Q: What surface does the antibody Fv cover on this HalOD1 output domain-containing protein from Natronomonas?

The target: MTFLLTLIEAIAMAEDKEPDELDLFLEDHISTEAIQHLDDHDSESWMLQFELPSHTVQIAGDGTILIDGDDEQSTD

The starting heavy and light chains: VH: EVQLVQSGAEVKKPGESLKISCKGSGYTFTSHWIGWVRQMPGKGLEWMGIINPDESDTRYSPSFQGQVTISADKSISTAYLQWSSLKASDTAMYYCARIAYLTGEGFFWGQGTLVTVSS VL: DIQMTQSPSSLSASVGDRVTITCRASQSIDKLLNWYQQKPGKAPKLLIYAASSLQSGVPSRFSGSGSGTDFTLTISSLQPEDFATYYCQQSLTSLATFGQGTKVEVK

The predicted pose of the binder on its target:
């Protein structure tokens, strides 16, 4: 339910910015509705990769978020 | 301190042109999108459009597309909202706002510019 | 476009009342929802961001909750300065949309 907020926070961290300092819109690069549907799915056996202007993003059904191969989201 | 300072109130007649301004200070002006919000008398808030001041990339809400022009001059940290021919129905308060991407943290509004269009 | 619907459109309340305002999104917006307070002739003031995070300097009697499509702003004990109009706003998309507003009036 908070997956998109967590993803945005991870992207901001990878850019060394606060979330309100980002100047990109996630909706320009990936369907946020599709991500939410994947996150709501009963199975966690999925992975999605997509591109931002300066990053490669990988997200997985277990809640893992990697930015350019780094585990930015798994920090508590 | 982050500030958005708007130009003063305007009293105009139908058919006249108008350009109102929003000057940002206390931050890197090109690092955030700036948006314009209309509030008609006694009504709610409506986004009109947004601009990336670095690239002049502009996006309009459908009901405002072709009705106004949004622009920016990054050399003086200023965004603009412009009408080529005002109508009485353009009477409203107009706010500029620095867009807080996604979370609202640090979101800032200008003080508003009242535009009155009457015969 | 994401439609934001507030309820009620207006309410009358007395100082000390618990006030609850709701906001519904036409599709899930996660927790990407803000609440604003606006007094006549003034710019909106951010109260709550990310559905439940209290903006600095906002009194603790204000709280927000919800995720997905249904969100609530609560004022635990209404004060004289809280008579105002309140707006929710989704912050998921670049052209953010506001609810139509809820006017909180003196009973």
């Amino acid at each position: 339910m908070t997956f998109l907020l967590t993803l945005i926070e991870a992207i901001a961290m990878a850019e060394d910015k606060e979330p309100d300092e980002l100047d990109l819109f996630l909706e320009d690069h990936i369907s946020t509705e599709a991500i939410q549907h994947l996150d709501d799915h009963d199975s966690e056996s999925w992975m999605l990769q997509f591109e931002l202007p300066s990053h490669t993003v990988q997200i997985a059904g277990d809640g893992t978020i990697l930015i350019d191969g780094d585990d930015e989201q798994s920090t508590d | 301190e982050v500030q958005l300072v708007q130009s003063g109130a305007e009293v105009k007649k139908p058919g006249e042109s108008l350009k109102i301004s929003c000057k940002g200070s206390g931050y890197t002006f090109t690092s955030h999108w700036i948006g314009w919000v209309r509030q008609m008398p006694g009504k709610g808030l409506e986004w009109m459009g947004i601009i990336n001041p670095d690239e002049s990339d502009t996006r309009y809400s459908p009901s405002f597309q072709g009705q106004v022009t949004i622009s920016a001059d990054k050399s003086i940290s200023t965004a603009y909202l412009q009408w080529s021919s005002l109508k009485a129905s353009d009477t409203a308060m107009y706010y500029c706002a620095r867009i807080a991407y996604l979370t609202g943290e640090g979101f800032f509004w200008g003080q508003g510019t009242l535009v009155t269009v009457s015969s | 476009d994401i439609q934001m619907t507030q309820s009620p459109s207006s309410l009358s309340a007395s100082v000390g009342d618990r006030v609850t305002i709701t906001c519904r999104a036409s599709q899930s917006i996660d927790k990407l929802l803000n609440w604003y307070q606006q007094k006549p002739g003034k710019a909106p003031k951010l109260l709550i961001y990310a559905a439940s995070s209290l903006q600095s300097g906002v009194p603790s009697r204000f709280s927000g909750s919800g995720s997905g499509t249904d969100f609530t702003l609560t004022i635990s004990s209404l004060q004289p300065e809280d008579f105002a109009t309140y707006y929710c706003q989704q912050s998921l998309t670049s052209l953010a949309t506001f609810g139509q507003g809820t006017k909180v009036e003196v009973k």

A: It covers the hydrophobic start of the first helix, an acidic stretch surrounding Phe25, and the helix bearing Thr32 and Gln36. Binder residues are marked heavy or light, and all others are the target's, numbered sequentially along each chain. All structures and effects come from computation, not measurement.

Q: In CDR-H3, heavy Leu102 rests on Ile8 and heavy Glu105 grazes Asp20. Is it worth putting isoleucine in place of the first and lysine in place of the second?

A: Not for binding; no change is expected, so the parent sequence stays. The isoleucine only brushes Leu5 and Pro19, and the lysine probably sits too far from Asp20 to exploit its charge.

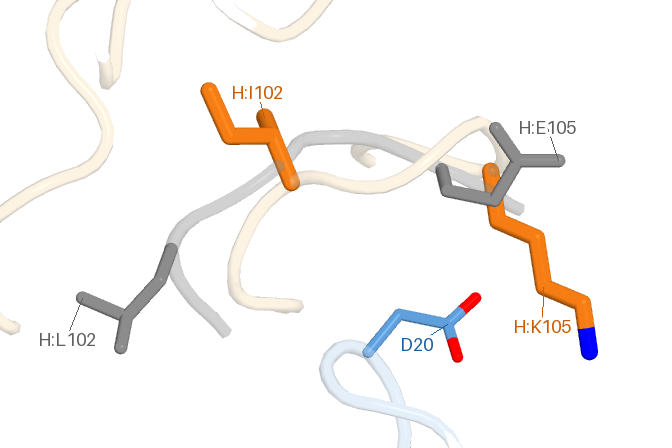
Heavy Ile102 and Lys105 with Asp20, showing old side chains in gray, new in orange and target residues in blue. Throughout, dashed lines are the polar contacts of just the one model drawn; the text goes by what most predictions agree on, which may be fewer bonds.

Q: Heavy Tyr101 lies against Phe25 and hydrogen-bonds to Leu26's backbone, while light Lys31 touches Thr2. How do proline and alanine in their respective places alter the interaction?

A: It is predicted to strengthen, making this design the parent sequence. The proline meets Leu24 and Phe25, and the alanine still touches Thr2. Proline may stiffen the loop enough to offset the lost bond, though either substitution could be responsible.

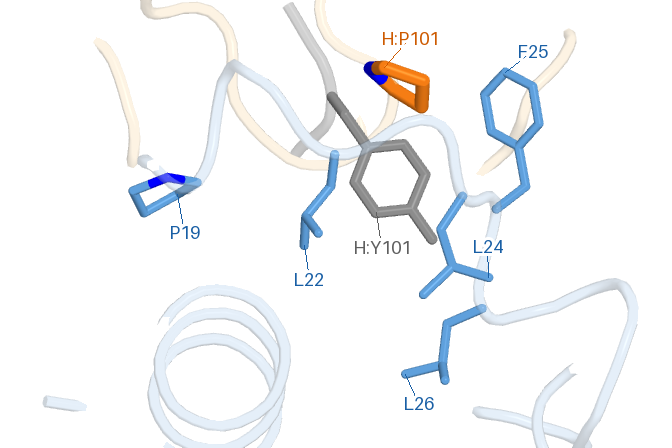
Proline in place of heavy Tyr101, with Leu24, Phe25 and Leu26.

Q: What are tyrosine in place of heavy His32, which bonds to Asp20's backbone, and arginine in place of heavy Glu105, which crowds Asp20 with like charge, likely to do to binding?

A: Likely diminish it. The tyrosine leans on Glu21 and the arginine forms a salt bridge with Asp20. Losing the histidine's bond may outweigh that bridge.

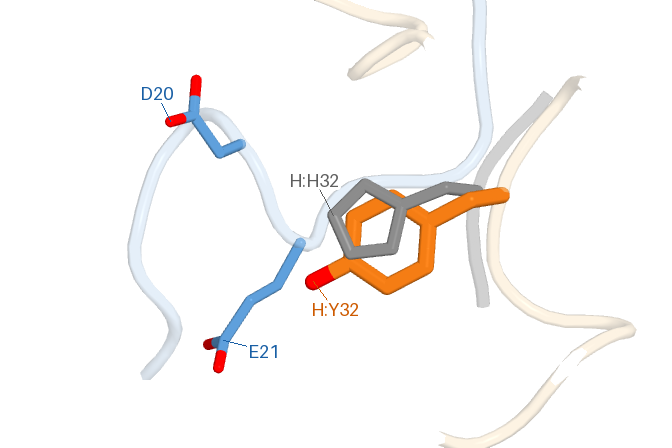
Tyrosine in place of heavy His32, with Asp20 and Glu21.

Q: Is isoleucine in place of heavy Pro101, which sits on Leu24 and Phe25, worthwhile alongside tryptophan in place of light Leu92, which touches Thr32?

A: Probably not; binding is predicted to fall sharply. No reliable pose emerges, so a looser loop or excess bulk near Thr32 are only guesses.

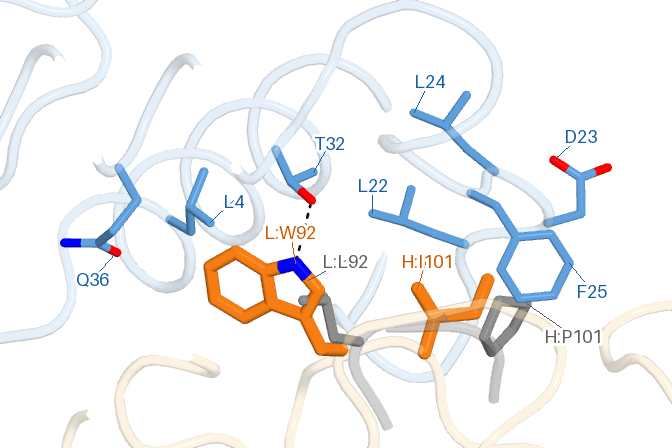
Heavy Ile101 and light Trp92, with Leu4, Leu24, Phe25 and Thr32.

Q: Heavy Ile50 contacts Phe25, and light Leu32 contacts Ile8. State how valine in place of the former and isoleucine in place of the latter alter the interaction.

A: They leave it about the same in the prediction, and neither is kept. The shorter valine loses Phe25 and the isoleucine shifts to Leu4, suggesting some latitude in this hydrophobic packing.

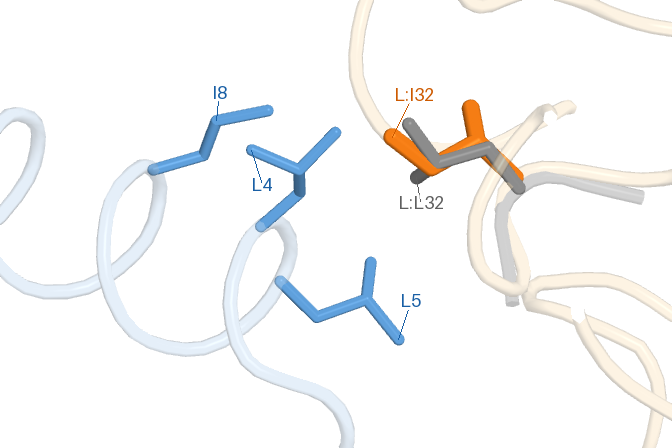
Isoleucine in place of light Leu32, with Leu4, Leu5 and Ile8.

Q: Heavy Trp33 bonds to Asp23 and presses on Phe25, and light Ala31 touches Thr2. What should tyrosine and lysine in their respective places do to binding?

A: Likely diminish it greatly, and the complex cannot be modelled with confidence. The starting design accommodates that lysine, so suspicion falls on losing tryptophan's broad ring and hydrogen-bond donor.

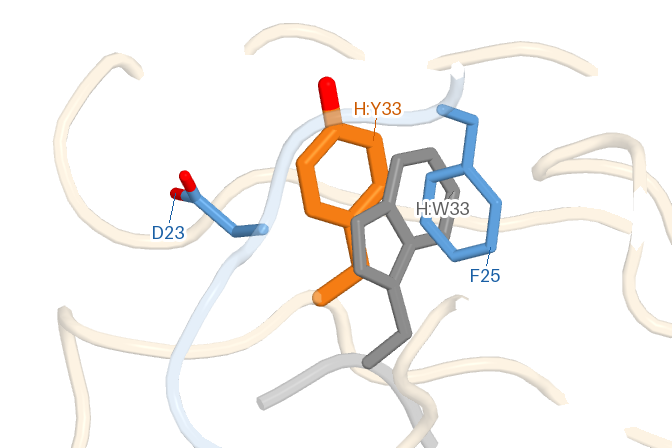
Tyrosine in place of heavy Trp33, with Asp23 and Phe25.

Q: Light Ile29 skims Gln36, light Leu32 meets Ile8, and light Leu92 meets Thr32. Are threonine, histidine and threonine in their respective places worth it?

A: Probably not; a steep drop in binding is predicted, without a trustworthy pose. Each substitution adds polarity, which may suit the target's hydrophobic first helix poorly.

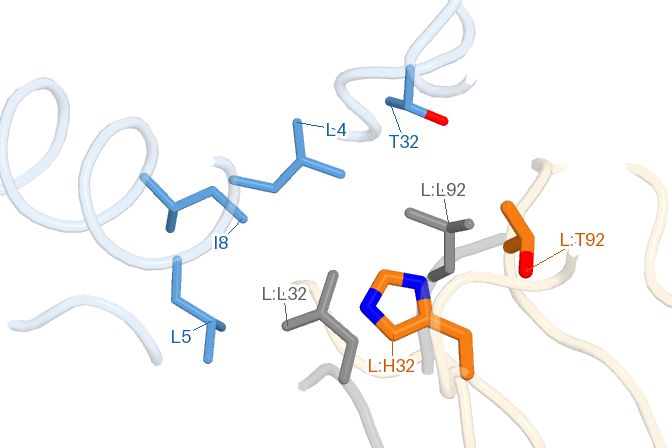
Light His32 and Thr92, with Leu4, Leu5, Ile8 and Thr32.

Q: Heavy Ile99 has no lasting target contact, and heavy Gly106 hardly reaches Asp20. How do phenylalanine in place of the isoleucine and arginine in place of the glycine alter the interaction?

A: It is greatly enhanced in the prediction, and this becomes the parent sequence. The phenylalanine reaches Phe25, plausibly adding aromatic packing. The arginine finds no stable partner, though its charge may suit the acidic surface.

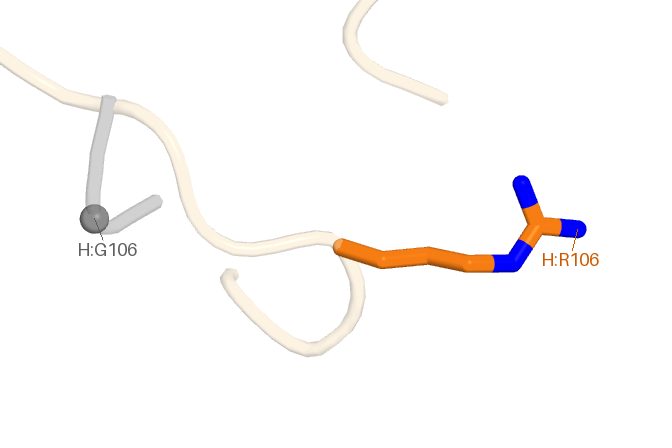
Arginine in place of heavy Gly106, with no target residue close enough to draw.

Q: What are asparagine in place of heavy Phe99, against Phe25, and phenylalanine in place of light Leu92, against Thr32, likely to do?

A: Likely weaken binding severely. With no dependable pose, the cause is unclear, but the pair removes a ring beside Phe25 and adds bulk beside Thr32.

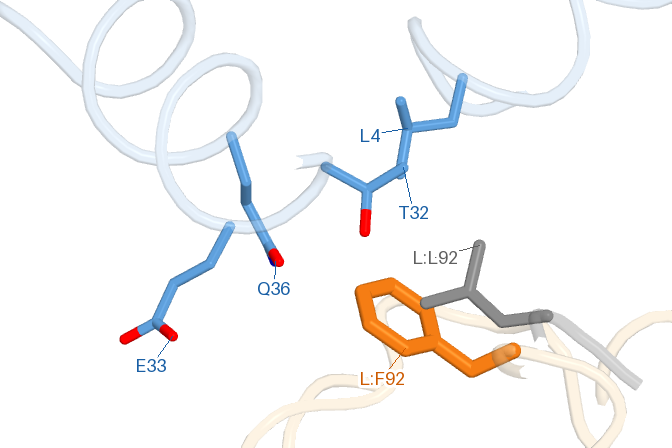
Phenylalanine in place of light Leu92, with Leu4, Thr32, Glu33 and Gln36.

Q: Light Asp30 bonds to Thr2, Gln36 and the backbone of Leu4 and Leu5. Is threonine in its place worthwhile, with methionine in place of heavy Phe99, Phe25's neighbour?

A: Probably not; binding is predicted to fall a long way, and the pose is uncertain. Aspartate suits the exposed backbone amides at a helix's start, so threonine may cap it less well. The lost ring could also matter.

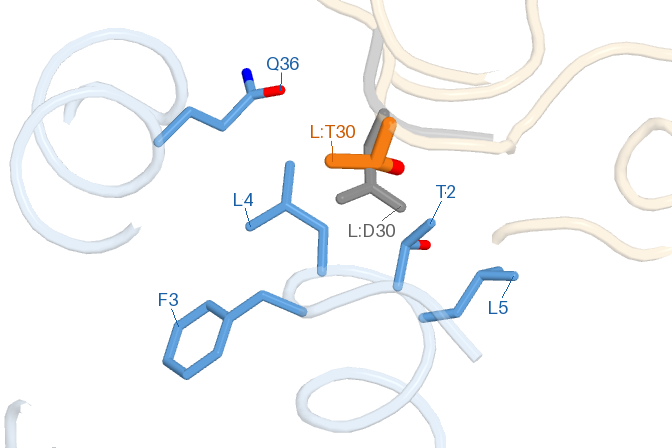
Threonine in place of light Asp30, with Thr2, Phe3, Leu4, Leu5 and Gln36.

Q: Heavy Thr103 just brushes Asp20, as light Thr93 does Phe25. State the effect of methionine and asparagine in their respective places.

A: The predicted interaction is essentially unaltered, so the parent sequence stands. The methionine grazes Asp20 and the asparagine grazes Phe25 and Glu27, probably too lightly to matter.

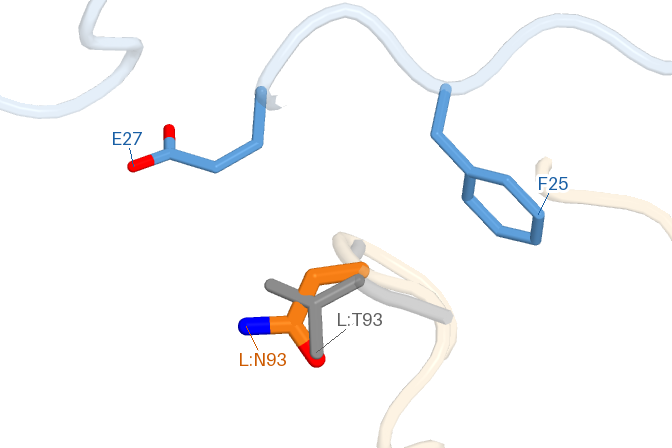
Asparagine in place of light Thr93, with Phe25 and Glu27.

Q: Heavy Phe99 rests on Phe25, heavy Leu102 rests on Pro19, and heavy Glu105 skims Asp20. What should tyrosine, tyrosine and arginine in their respective places do to binding?

A: Likely enhance it, and all are carried forward. Heavy Tyr99 keeps Phe25, and heavy Arg105 bonds to Asp20 through its own backbone. Heavy Tyr102 lies against Ile8, Pro19 and Leu22 while bonding to the backbone of Leu24 and Leu26. That mix of packing and polar anchoring may explain the gain, though its share isn't isolated.

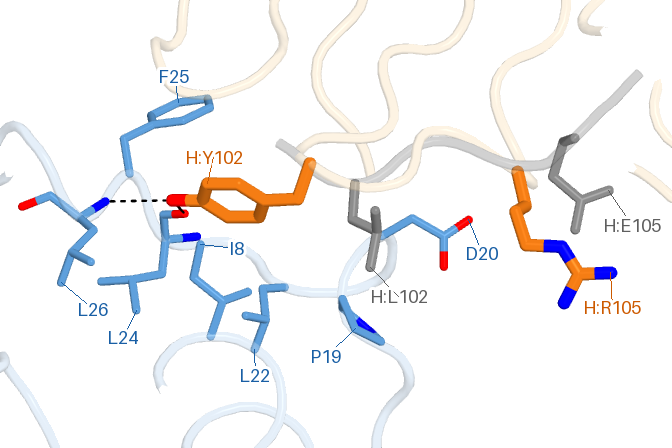
Heavy Tyr102 and Arg105, with Ile8, Pro19, Asp20, Leu22, Leu24 and Leu26.

Q: Heavy Arg59 touches Phe25 and forms a salt bridge with Asp28, while light Gln27 grazes Glu33. Are tyrosine and alanine in their respective places worth it?

A: Probably not; binding is predicted to fall. The tyrosine only brushes Asp28 and the alanine remains peripheral, so the missing bridge is the likelier cause.

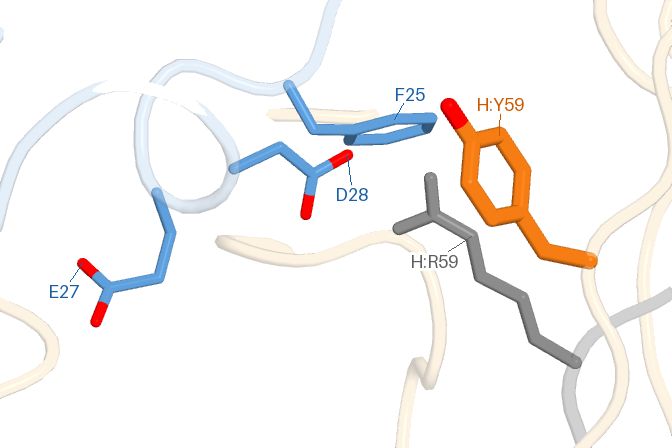
Tyrosine in place of heavy Arg59, with Phe25, Glu27 and Asp28.

Q: Heavy Trp33 holds Asp23 and Phe25, and heavy Arg106 now forms salt bridges with Asp20 and Glu21. How do alanine in place of the tryptophan and tyrosine in place of the arginine alter the interaction?

A: It is heavily diminished in the prediction. The alanine still touches Phe25, but the tyrosine has no steady contact, the pose shifts, and heavy Tyr102 loses its backbone bonds. Removing anchors on the acidic stretch probably lets the binder slide.

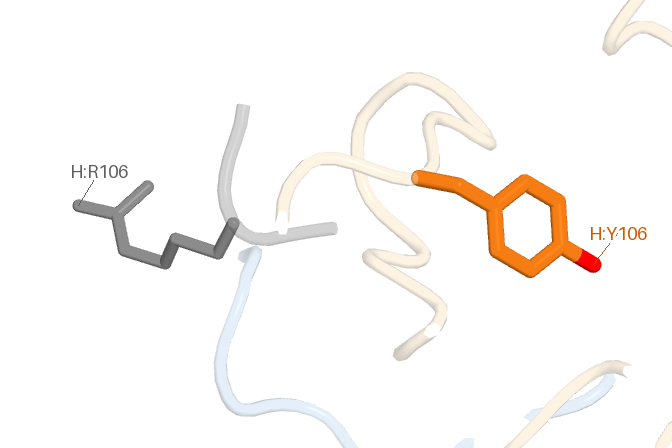
Tyrosine in place of heavy Arg106, with no target residue close enough to draw.

Q: What is leucine likely to do in place of both heavy Pro101, now against Asp20, and heavy Tyr102, which packs around Pro19 and bonds to Leu24 and Leu26?

A: Likely reduce binding substantially. Heavy Leu101 meets Phe25, and heavy Leu102 keeps Ile8 and Pro19 but has no hydroxyl for those bonds. The loop may also miss proline's rigidity.

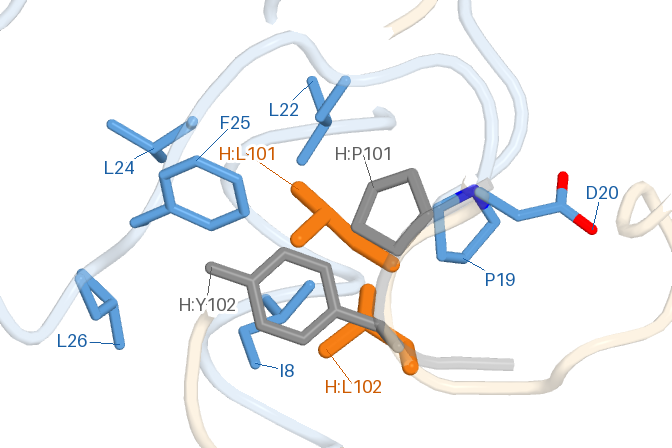
Heavy Leu101 and Leu102, with Ile8, Pro19, Asp20, Leu24, Phe25 and Leu26.

Q: Heavy Tyr99 and light Ser94 both touch Phe25, and the serine also bonds to Glu27. Are aspartate and alanine in their respective places worthwhile?

A: Probably not; weaker binding is expected. The aspartate loses Phe25 and brings negative charge toward an acidic surface. The alanine keeps Phe25 and the backbone bond to Glu27 but lacks the hydroxyl's bond. Either loss could contribute.

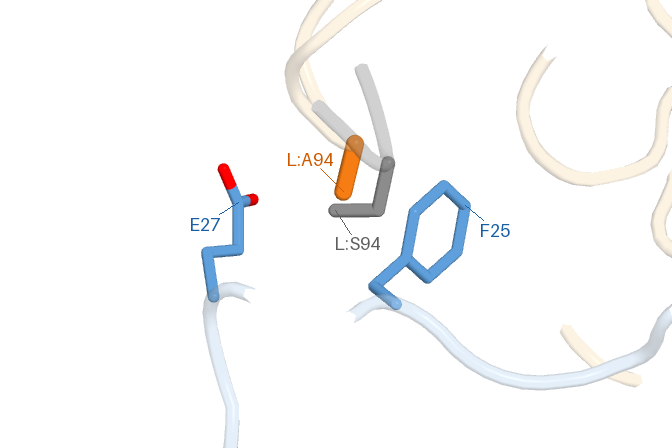
Alanine in place of light Ser94, with Phe25 and Glu27.

Q: Which design comes out best overall?

A: The one carrying heavy Tyr99, Pro101, Tyr102, Arg105 and Arg106 with light Ala31. It is predicted to bind far better than the start, with a confidently modelled interface.

Its sequence: VH: EVQLVQSGAEVKKPGESLKISCKGSGYTFTSHWIGWVRQMPGKGLEWMGIINPDESDTRYSPSFQGQVTISADKSISTAYLQWSSLKASDTAMYYCARYAPYTGRRFFWGQGTLVTVSS VL: DIQMTQSPSSLSASVGDRVTITCRASQSIDALLNWYQQKPGKAPKLLIYAASSLQSGVPSRFSGSGSGTDFTLTISSLQPEDFATYYCQQSLTSLATFGQGTKVEVK

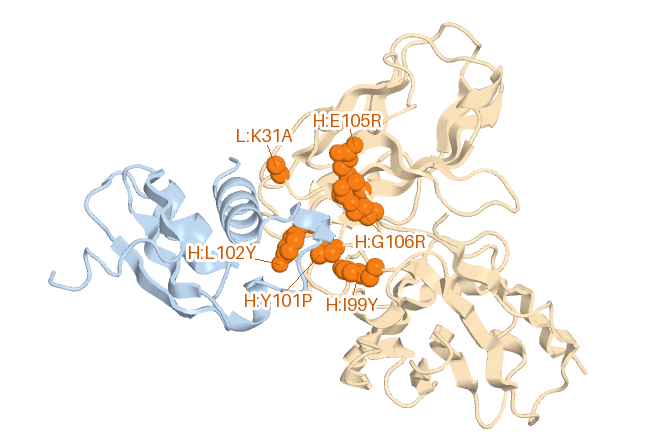
The final complex, with the target pale blue, the binder pale orange and the changed side chains as orange spheres.

Q: What does this target want from a binder?

A: The predictions favor aromatic rings around Phe25, from heavy Trp33 and a phenylalanine or tyrosine at heavy 99. They favor heavy Pro101 beside heavy Tyr102, which combines hydrophobic packing with bonds to the target's backbone. The acidic residues suit arginines at heavy 59 and 106, and light Ser94's hydroxyl. The first helix suits light Asp30 as a cap, with aliphatic side chains at light 32 and 92.

They argue against shrinking those rings, removing the salt bridges or cap, and making light 92 bulky or polar. Because the substitutions come in groups, each single-position preference remains an inference.